Side-chain replacements in a minibinder against a Chloroflexota protein

The target is the gamma-butyrobetaine hydroxylase-like N-terminal domain-containing protein from Chloroflexota.

Target sequence: MEQVILPDAINLEDDAVAILWEDAHRSPFPHRYLRLACPCANCVDEMSGKRTLDPDTVPREVKALDQMAVGKYGVQFLWSDAHYTGIYTYKVLRAACPCIICGEARASAKNSNGGSGSESGGG

Starting binder sequence: NPGLSSAELLEDFRRRYAAIRARVEAIAERGDPEAVRRLIAEHERLYEEIAGLLRAKGDPEALSQLENFFMFGMLLFYELLEEARERARQ

Backbone model:
């Protein structure tokens, strides 16, 4: 059964919003990266799912100043540009982990040639 | 009348908010909803103080930012108040 991995801690560090997950993995989200990924209705068109936030309206030095858990499924941040309306689900945050290990795992999952080609050993 | 810039006033709000925020978290862990309620009132007075100064400067962008900072804090503190109430019933 695929379960949502939950955070043990969310730390607002100078360089990143760092999430320590219950499986001991650590996700260091750069502040501006996460701010630009805000899922709220002012940043994403609800009907189309297309991002409407203009990156030029977000300061380059934006930081998460505070956080609030939403239910048991997500977190809301207070941003230094006074934006606060986005609710980031833990499922989405874990899937978007920017670390090299998670990036390689996502790439490996997309490139699973071994299951369809038992004969080809080269690539 | 000499005073802080709008940016300095917003930073002053943020710094004093952080101090209140830390106190609310500690008190909510103890299950003391009356103490949390008093800190909410302190946060409201902080907002009114800074909002008044920003209105006097005629800076609607800064006032809008202050209102967003304040609204986030109110959402968080009422959530912590409910947690304190639940703990006090234990």
């Amino acid at each position: 059964m695929e379960q949502v991995i939950l955070p043990d801690a969310i730390n607002l560090e100078d360089d990143a919003v760092a999430i320590l997950w219950e499986d001991a993995h650590r996700s260091p989200f750069p502040h501006r990266y996460l701010r630009l990924a805000c899922p709220c209705a002012n940043c994403v068109d609800e009907m189309s799912g297309k991002r409407t936030l203009d990156p030029d309206t977000v300061p380059r030095e934006v930081k998460a100043l505070d956080q609030m858990a939403v239910g048991k499924y997500g977190v809301q941040f207070l941003w230094s540009d006074a934006h606060y309306t986005g609710i980031y689900t833990y499922k989405v945050l874990r899937a978007a982990c920017p670390c090299i290990i998670c990036g390689e795992a996502r790439a490996s999952a997309k490139n699973s040639n071994g299951g369809s080609g038992s004969e080809s050993g080269g690539g | 009348n000499p005073g802080l810039s709008s940016a300095e006033l917003l930073e002053d709000f943020r710094r004093r908010y952080a101090a209140i925020r830390a106190r609310v978290e500690a008190i909510a862990e103890r299950g003391d909803p009356e103490a949390v309620r008093r800190l909410i009132a302190e946060h409201e007075r902080l907002y009114e103080e800074i909002a008044g100064l920003l209105r006097a400067k005629g800076d609607p962008e800064a006032l809008s930012q202050l209102e967003n900072f304040f609204m986030f804090g109110m959402l968080l503190f009422y959530e912590l108040l409910e947690e304190a109430r639940e703990r006090a019933r234990q």

All structures and binding outcomes here are computed predictions, and none is measured in an assay.

Q: Categorise the binder replacement p.Phe69Gly: affinity-enhancing, affinity-reducing or affinity-neutral.

A: Strongly affinity-reducing, by prediction, so the start remains the running best. Binder Phe69, in helix 3, rests against target Leu78, Ser80 and Ala82. With glycine no reliable complex emerges, probably because the ring's nonpolar packing is gone.

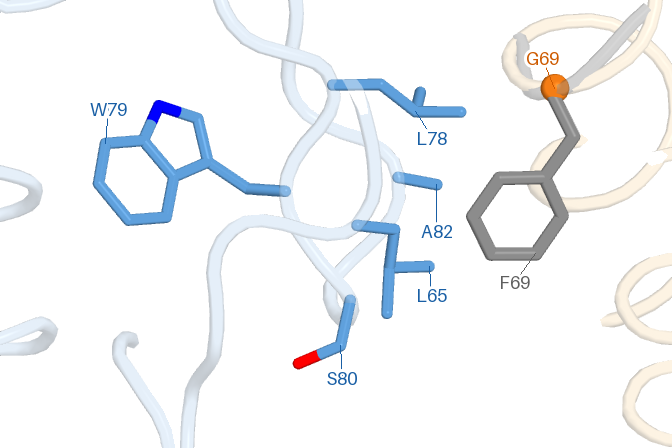
p.Phe69Gly on the earlier pose, with the old side chain gray, the replacement orange, and target Leu78, Ser80 and Ala82 blue. Dashes in these pictures mark polar contacts in a single prediction; the text follows the consensus of the predictions, so the two can differ.

Q: Assess whether p.Arg21Ser is likely to gain or lose affinity.

A: It is predicted to lose a great deal. Binder Arg21, in helix 1, forms a salt bridge with target Asp66. The candidate cannot be placed with confidence, plausibly because serine lacks both the reach and the positive charge.

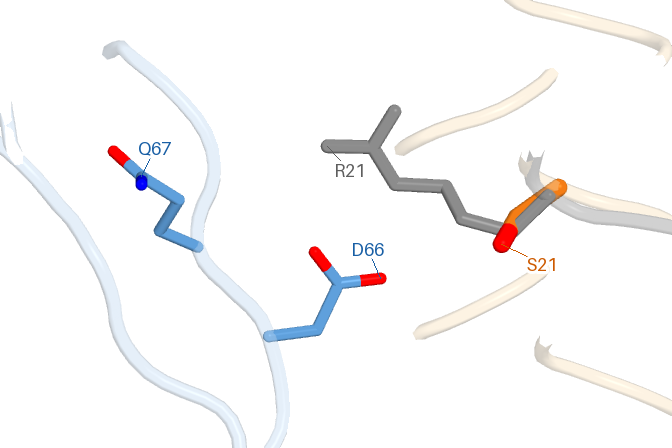
p.Arg21Ser on the earlier pose, beside target Asp66 and Gln67.

Q: Is p.Met71Glu expected to keep, gain or lose binding?

A: It is expected to gain binding and becomes the running best. In binder helix 3, Met71 only grazes target Tyr84, whereas glutamate lies against it. Fuller contact with the ring may explain the gain.

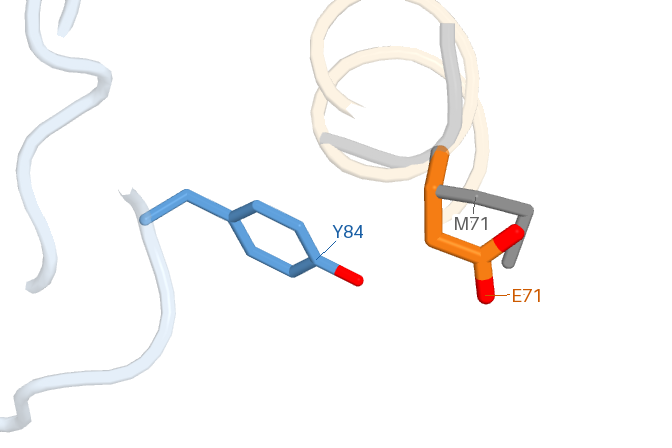
p.Met71Glu beside target Tyr84.

Q: Describe how p.Arg14Leu binds compared with the running best.

A: It is predicted to bind far more tightly and is carried forward. Both side chains contact target Leu65 from binder helix 1. Leucine presumably suits this hydrophobic neighbour better, since it brings no charge that is costly to shield from water.

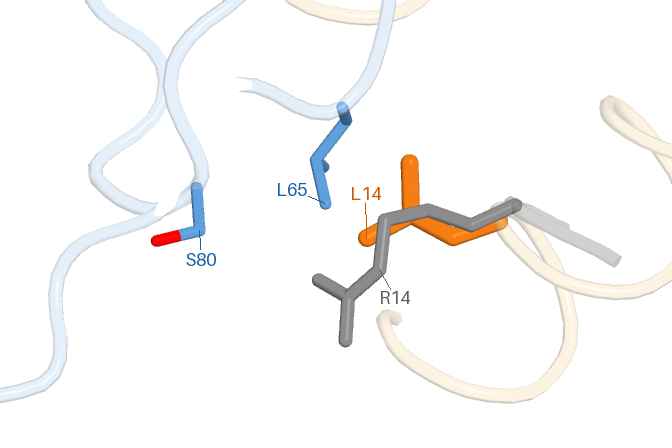
p.Arg14Leu beside target Leu65 and Ser80.

Q: Is p.Arg85Glu affinity-enhancing, affinity-reducing or affinity-neutral?

A: It is computed to be about neutral and is not kept. Neither side chain at this helix 3 position steadily contacts the target, which may be why reversing the charge matters little.

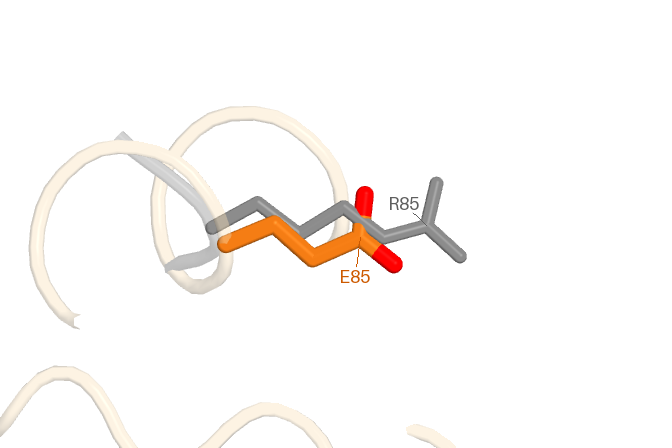
p.Arg85Glu, with no target residue nearby.

Q: Is p.Tyr17Glu likely to gain or lose affinity?

A: A large loss is predicted. Binder Tyr17, in helix 1, hydrogen-bonds to target Asp66, and the candidate has no dependable bound structure. Charged glutamate cannot donate that bond and probably repels the aspartate.

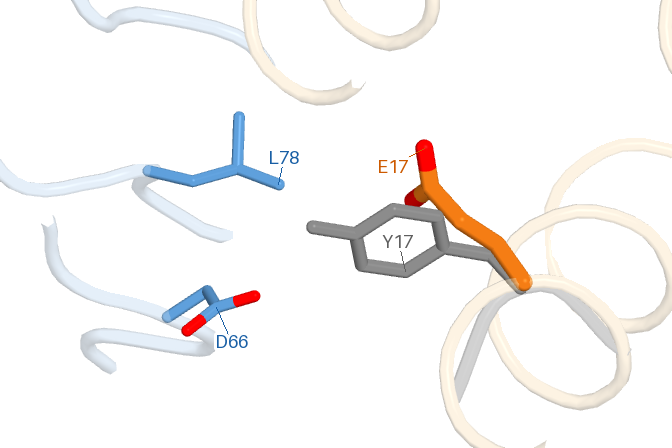
p.Tyr17Glu on the earlier pose, beside target Asp66 and Leu78.

Q: Would you expect p.Glu25Ser/p.Ile27Ala/p.Glu79Gln to keep, gain or lose binding?

A: A gain is predicted, and all three replacements join the running best. Binder positions 25 and 27, in helix 1, make no lasting target contact before or after. In helix 3, Glu79 brushes target Met68, while Gln79 hydrogen-bonds to the backbone of target Ala69. An amide can donate a bond that a carboxylate cannot, but no candidate isolates this replacement, so the gain belongs to the set.

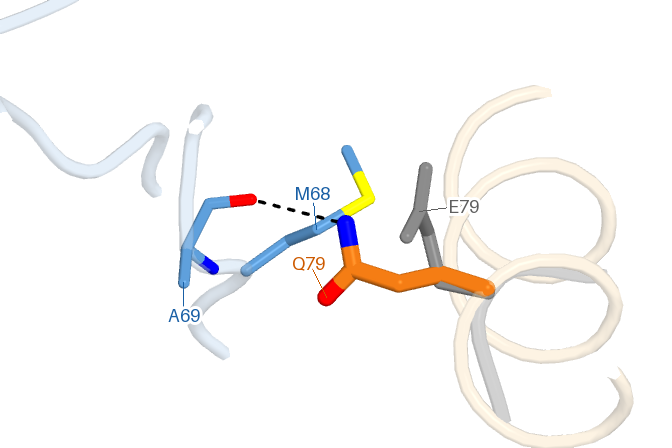
p.Glu79Gln beside target Met68 and Ala69.

Q: How does p.Leu54Ile bind compared with the running best?

A: Modelled binding is much the same, so leucine stays. The swap is conservative, and neither residue engages the target steadily from binder helix 2.

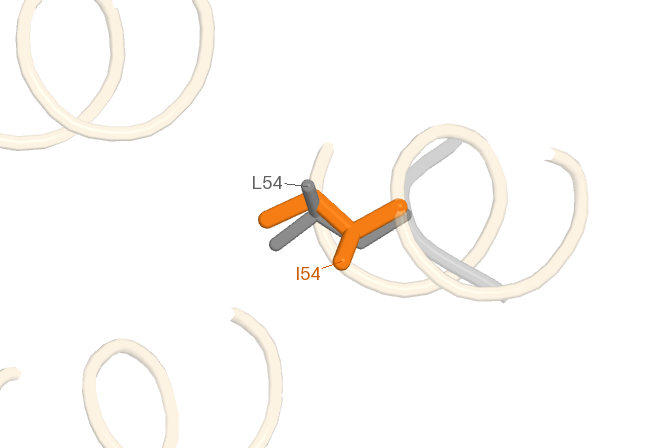
p.Leu54Ile, with no target residue nearby.

Q: Categorise p.Phe72Trp: affinity-enhancing, affinity-reducing or affinity-neutral.

A: About neutral, by prediction, so phenylalanine stays. From binder helix 3, either ring contacts target Asp66, Gln67, Met68, Gln76, Phe77, Leu78 and Tyr84. Tryptophan adds a hydrogen bond to target Asp66, and binder Gln79 gains contact with target Met68, but binder Tyr17 loses its packing against Asp66. These changes may offset each other.

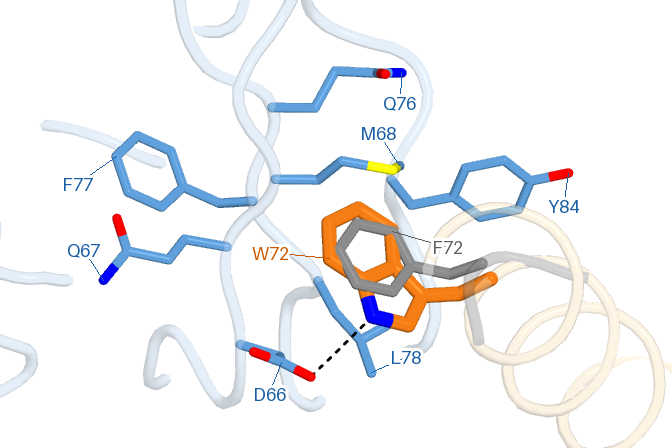
p.Phe72Trp among target Asp66, Met68, Leu78 and Tyr84.

Q: Assess whether p.Gln65Tyr/p.Phe69Tyr/p.Phe72Asp is likely to gain or lose affinity.

A: It is predicted to lose heavily. In the running best's helix 3, Gln65 meets target Ala82, Phe69 covers target Leu78, Ser80 and Ala82, and Phe72 spans the target's strands. The candidate yields no trustworthy complex. Putting an acid in place of a ring near target Asp66 is a plausible cause, though the three effects cannot be separated.

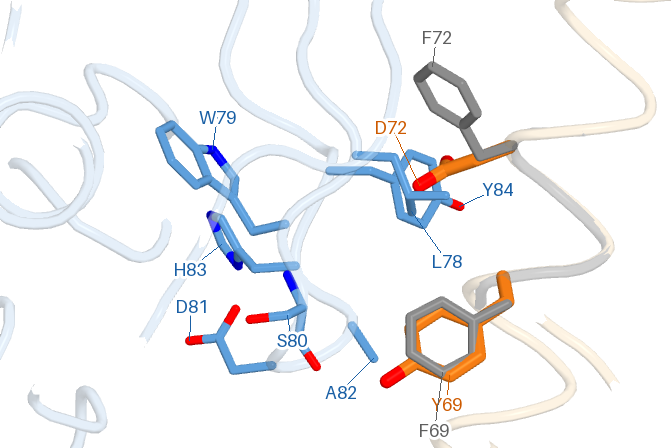
p.Phe69Tyr/p.Phe72Asp on the earlier pose, beside target Leu78, Ser80, Ala82 and Tyr84.

Q: Is p.Asn68Ser expected to keep, gain or lose binding?

A: It is expected to keep it, and the running best stands. Binder Asn68, in helix 3, touches target Ala82 and Tyr84 and hydrogen-bonds to the Ala82 backbone. Serine retains the packing without the bond, suggesting that the bond adds little.

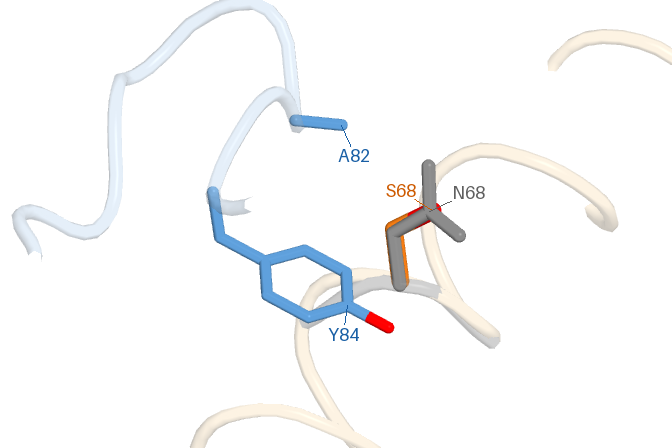
p.Asn68Ser beside target Ala82 and Tyr84.

Q: Describe how p.Glu71Val binds compared with the running best.

A: It is predicted to bind about equally and is not adopted. In the running best, binder Glu71 both lies against target Tyr84 and hydrogen-bonds to it. Valine preserves only the packing, so close contact seems to matter more than the bond or the charge.

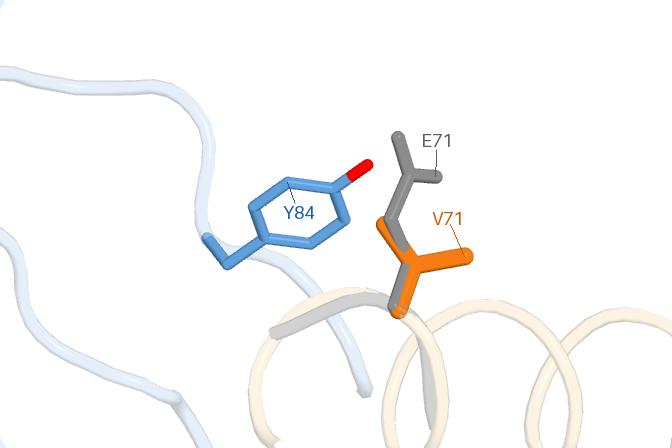
p.Glu71Val beside target Tyr84.

Q: Is p.Leu14Met/p.Glu71Asp/p.Leu76Tyr affinity-enhancing, affinity-reducing or affinity-neutral?

A: It is computed to reduce affinity and is dropped. Binder Met14 keeps contact with target Leu65 and also reaches Leu78, while binder Tyr76, in helix 3, meets target Met68 as leucine does. However, the binder's shorter Asp71 only skims target Tyr84, and its Phe69 loses contact with target Ser80. Looser packing may be responsible, but no single replacement can be blamed.

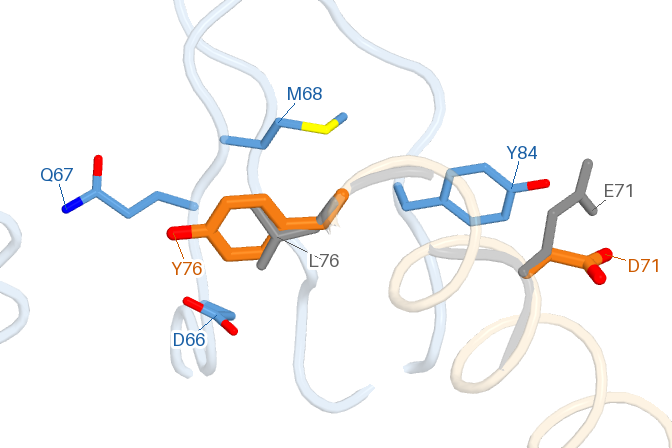
p.Glu71Asp/p.Leu76Tyr beside target Met68 and Tyr84.

Q: Is p.Asn68Met likely to gain or lose affinity?

A: Neither: predicted affinity holds, and asparagine stays. Methionine contacts target Ala82 and Tyr84 but gives up the backbone hydrogen bond, which again appears dispensable.

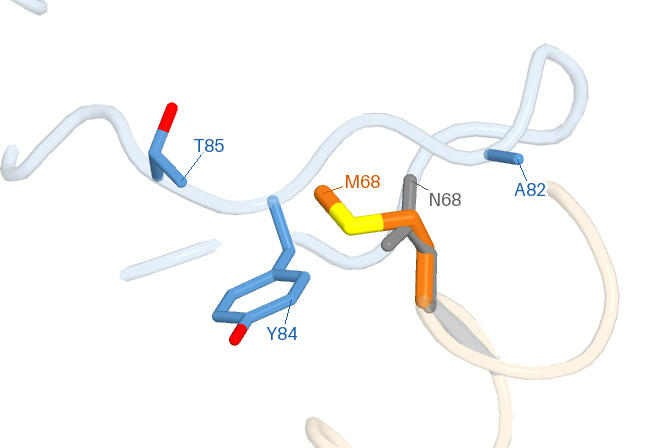
p.Asn68Met beside target Ala82, Tyr84 and Thr85.

Q: Would you expect p.Asn68Thr to keep, gain or lose binding?

A: It is predicted to keep it, leaving the running best unchanged. Threonine sits against target Ala82 and Tyr84 without the hydrogen bond. Binder Leu75 gains contact with target Tyr84 while binder Phe72 loses contact with target Phe77, with little apparent net effect.

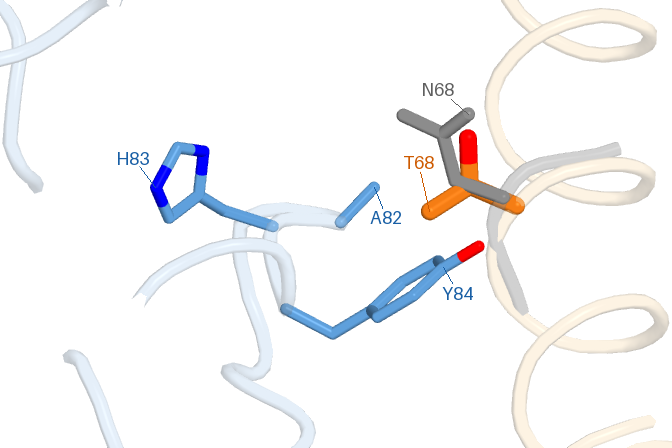
p.Asn68Thr beside target Ala82, His83 and Tyr84.

Q: How does p.Phe72Leu bind compared with the running best?

A: Predicted binding is far weaker, so it is rejected. Binder Phe72 spreads across the target's strands, including Met68 and Leu78, whereas the leucine candidate has no convincing placement. Since tryptophan is tolerated, this site seems to need a broad aromatic face as well as hydrophobicity.

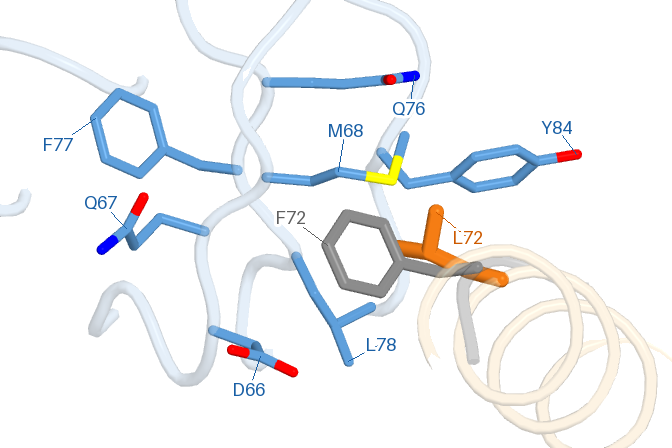
p.Phe72Leu on the earlier pose, among target Asp66, Met68, Leu78 and Tyr84.

Q: Categorise p.Asn68Gly: affinity-enhancing, affinity-reducing or affinity-neutral.

A: About neutral, as modelled, and not retained. Glycine loses the hydrogen bond and makes only faint contact with target Leu78, Ala82 and Tyr84, while binder Gln79 gains contact with target Met68. Even the packing by binder position 68 appears optional.

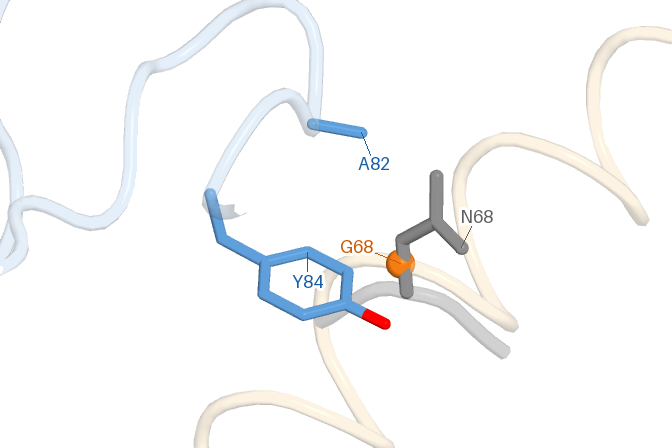
p.Asn68Gly beside target Ala82 and Tyr84.

Q: Assess whether p.Pro60Glu/p.Asn68Gly/p.Arg85Glu is likely to gain or lose affinity.

A: Affinity is expected to hold, and the running best stands. In binder helix 3, positions 60 and 85 lack steady target contact either way, and Gly68 again trades asparagine's bond and packing for glancing contacts. Binder Gln79 gains packing against target Met68, perhaps balancing the packing lost between binder Tyr17 and target Asp66.

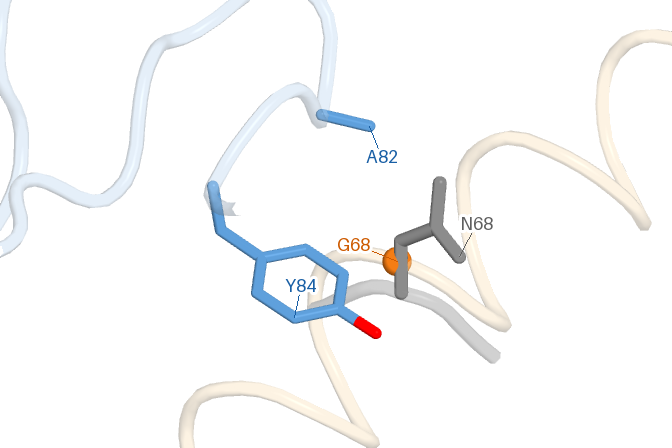
This candidate's p.Asn68Gly beside target Ala82 and Tyr84.

The overall best is p.Arg14Leu/p.Glu25Ser/p.Ile27Ala/p.Met71Glu/p.Glu79Gln. It is predicted to bind far better than the start, with a confidently modelled interface.

Final binder sequence: NPGLSSAELLEDFLRRYAAIRARVSAAAERGDPEAVRRLIAEHERLYEEIAGLLRAKGDPEALSQLENFFEFGMLLFYQLLEEARERARQ

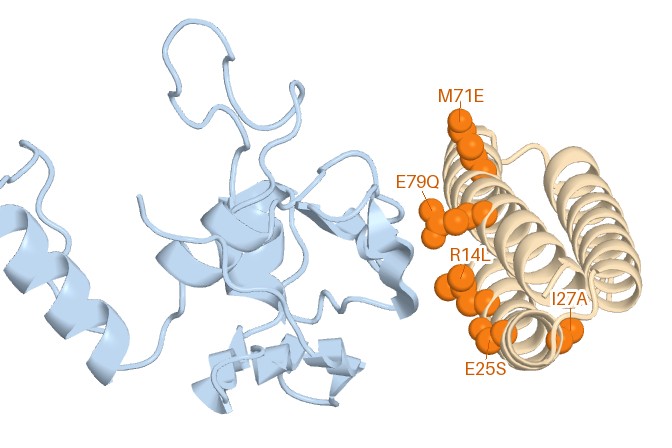
The final complex, with the target pale blue, the binder pale orange and the side chains that differ from the start as orange spheres.

The predictions favor a binder that sets helices 1 and 3 against the target's strands and adjoining loop. Helix 1 does best with hydrophobic Leu14 against target Leu65, and with a hydrogen-bond donor, Tyr17, and a positive charge, Arg21, at target Asp66.

In helix 3, they favor Phe69 over target Leu78, phenylalanine or tryptophan at 72 across the strands, and a residue at 71 that fits closely against target Tyr84, such as glutamate or valine. Binder Leu75 and Leu76 cover target Met68, and binder Gln79 bonds to the target backbone, although none of these three is tested alone. Binder position 68 accepts varied residues, and the replacements at 54 and 85 make little difference.

The predictions argue against arginine at binder position 14, an acid at 17, losing the salt bridge at 21, or removing the ring at 69 or 72.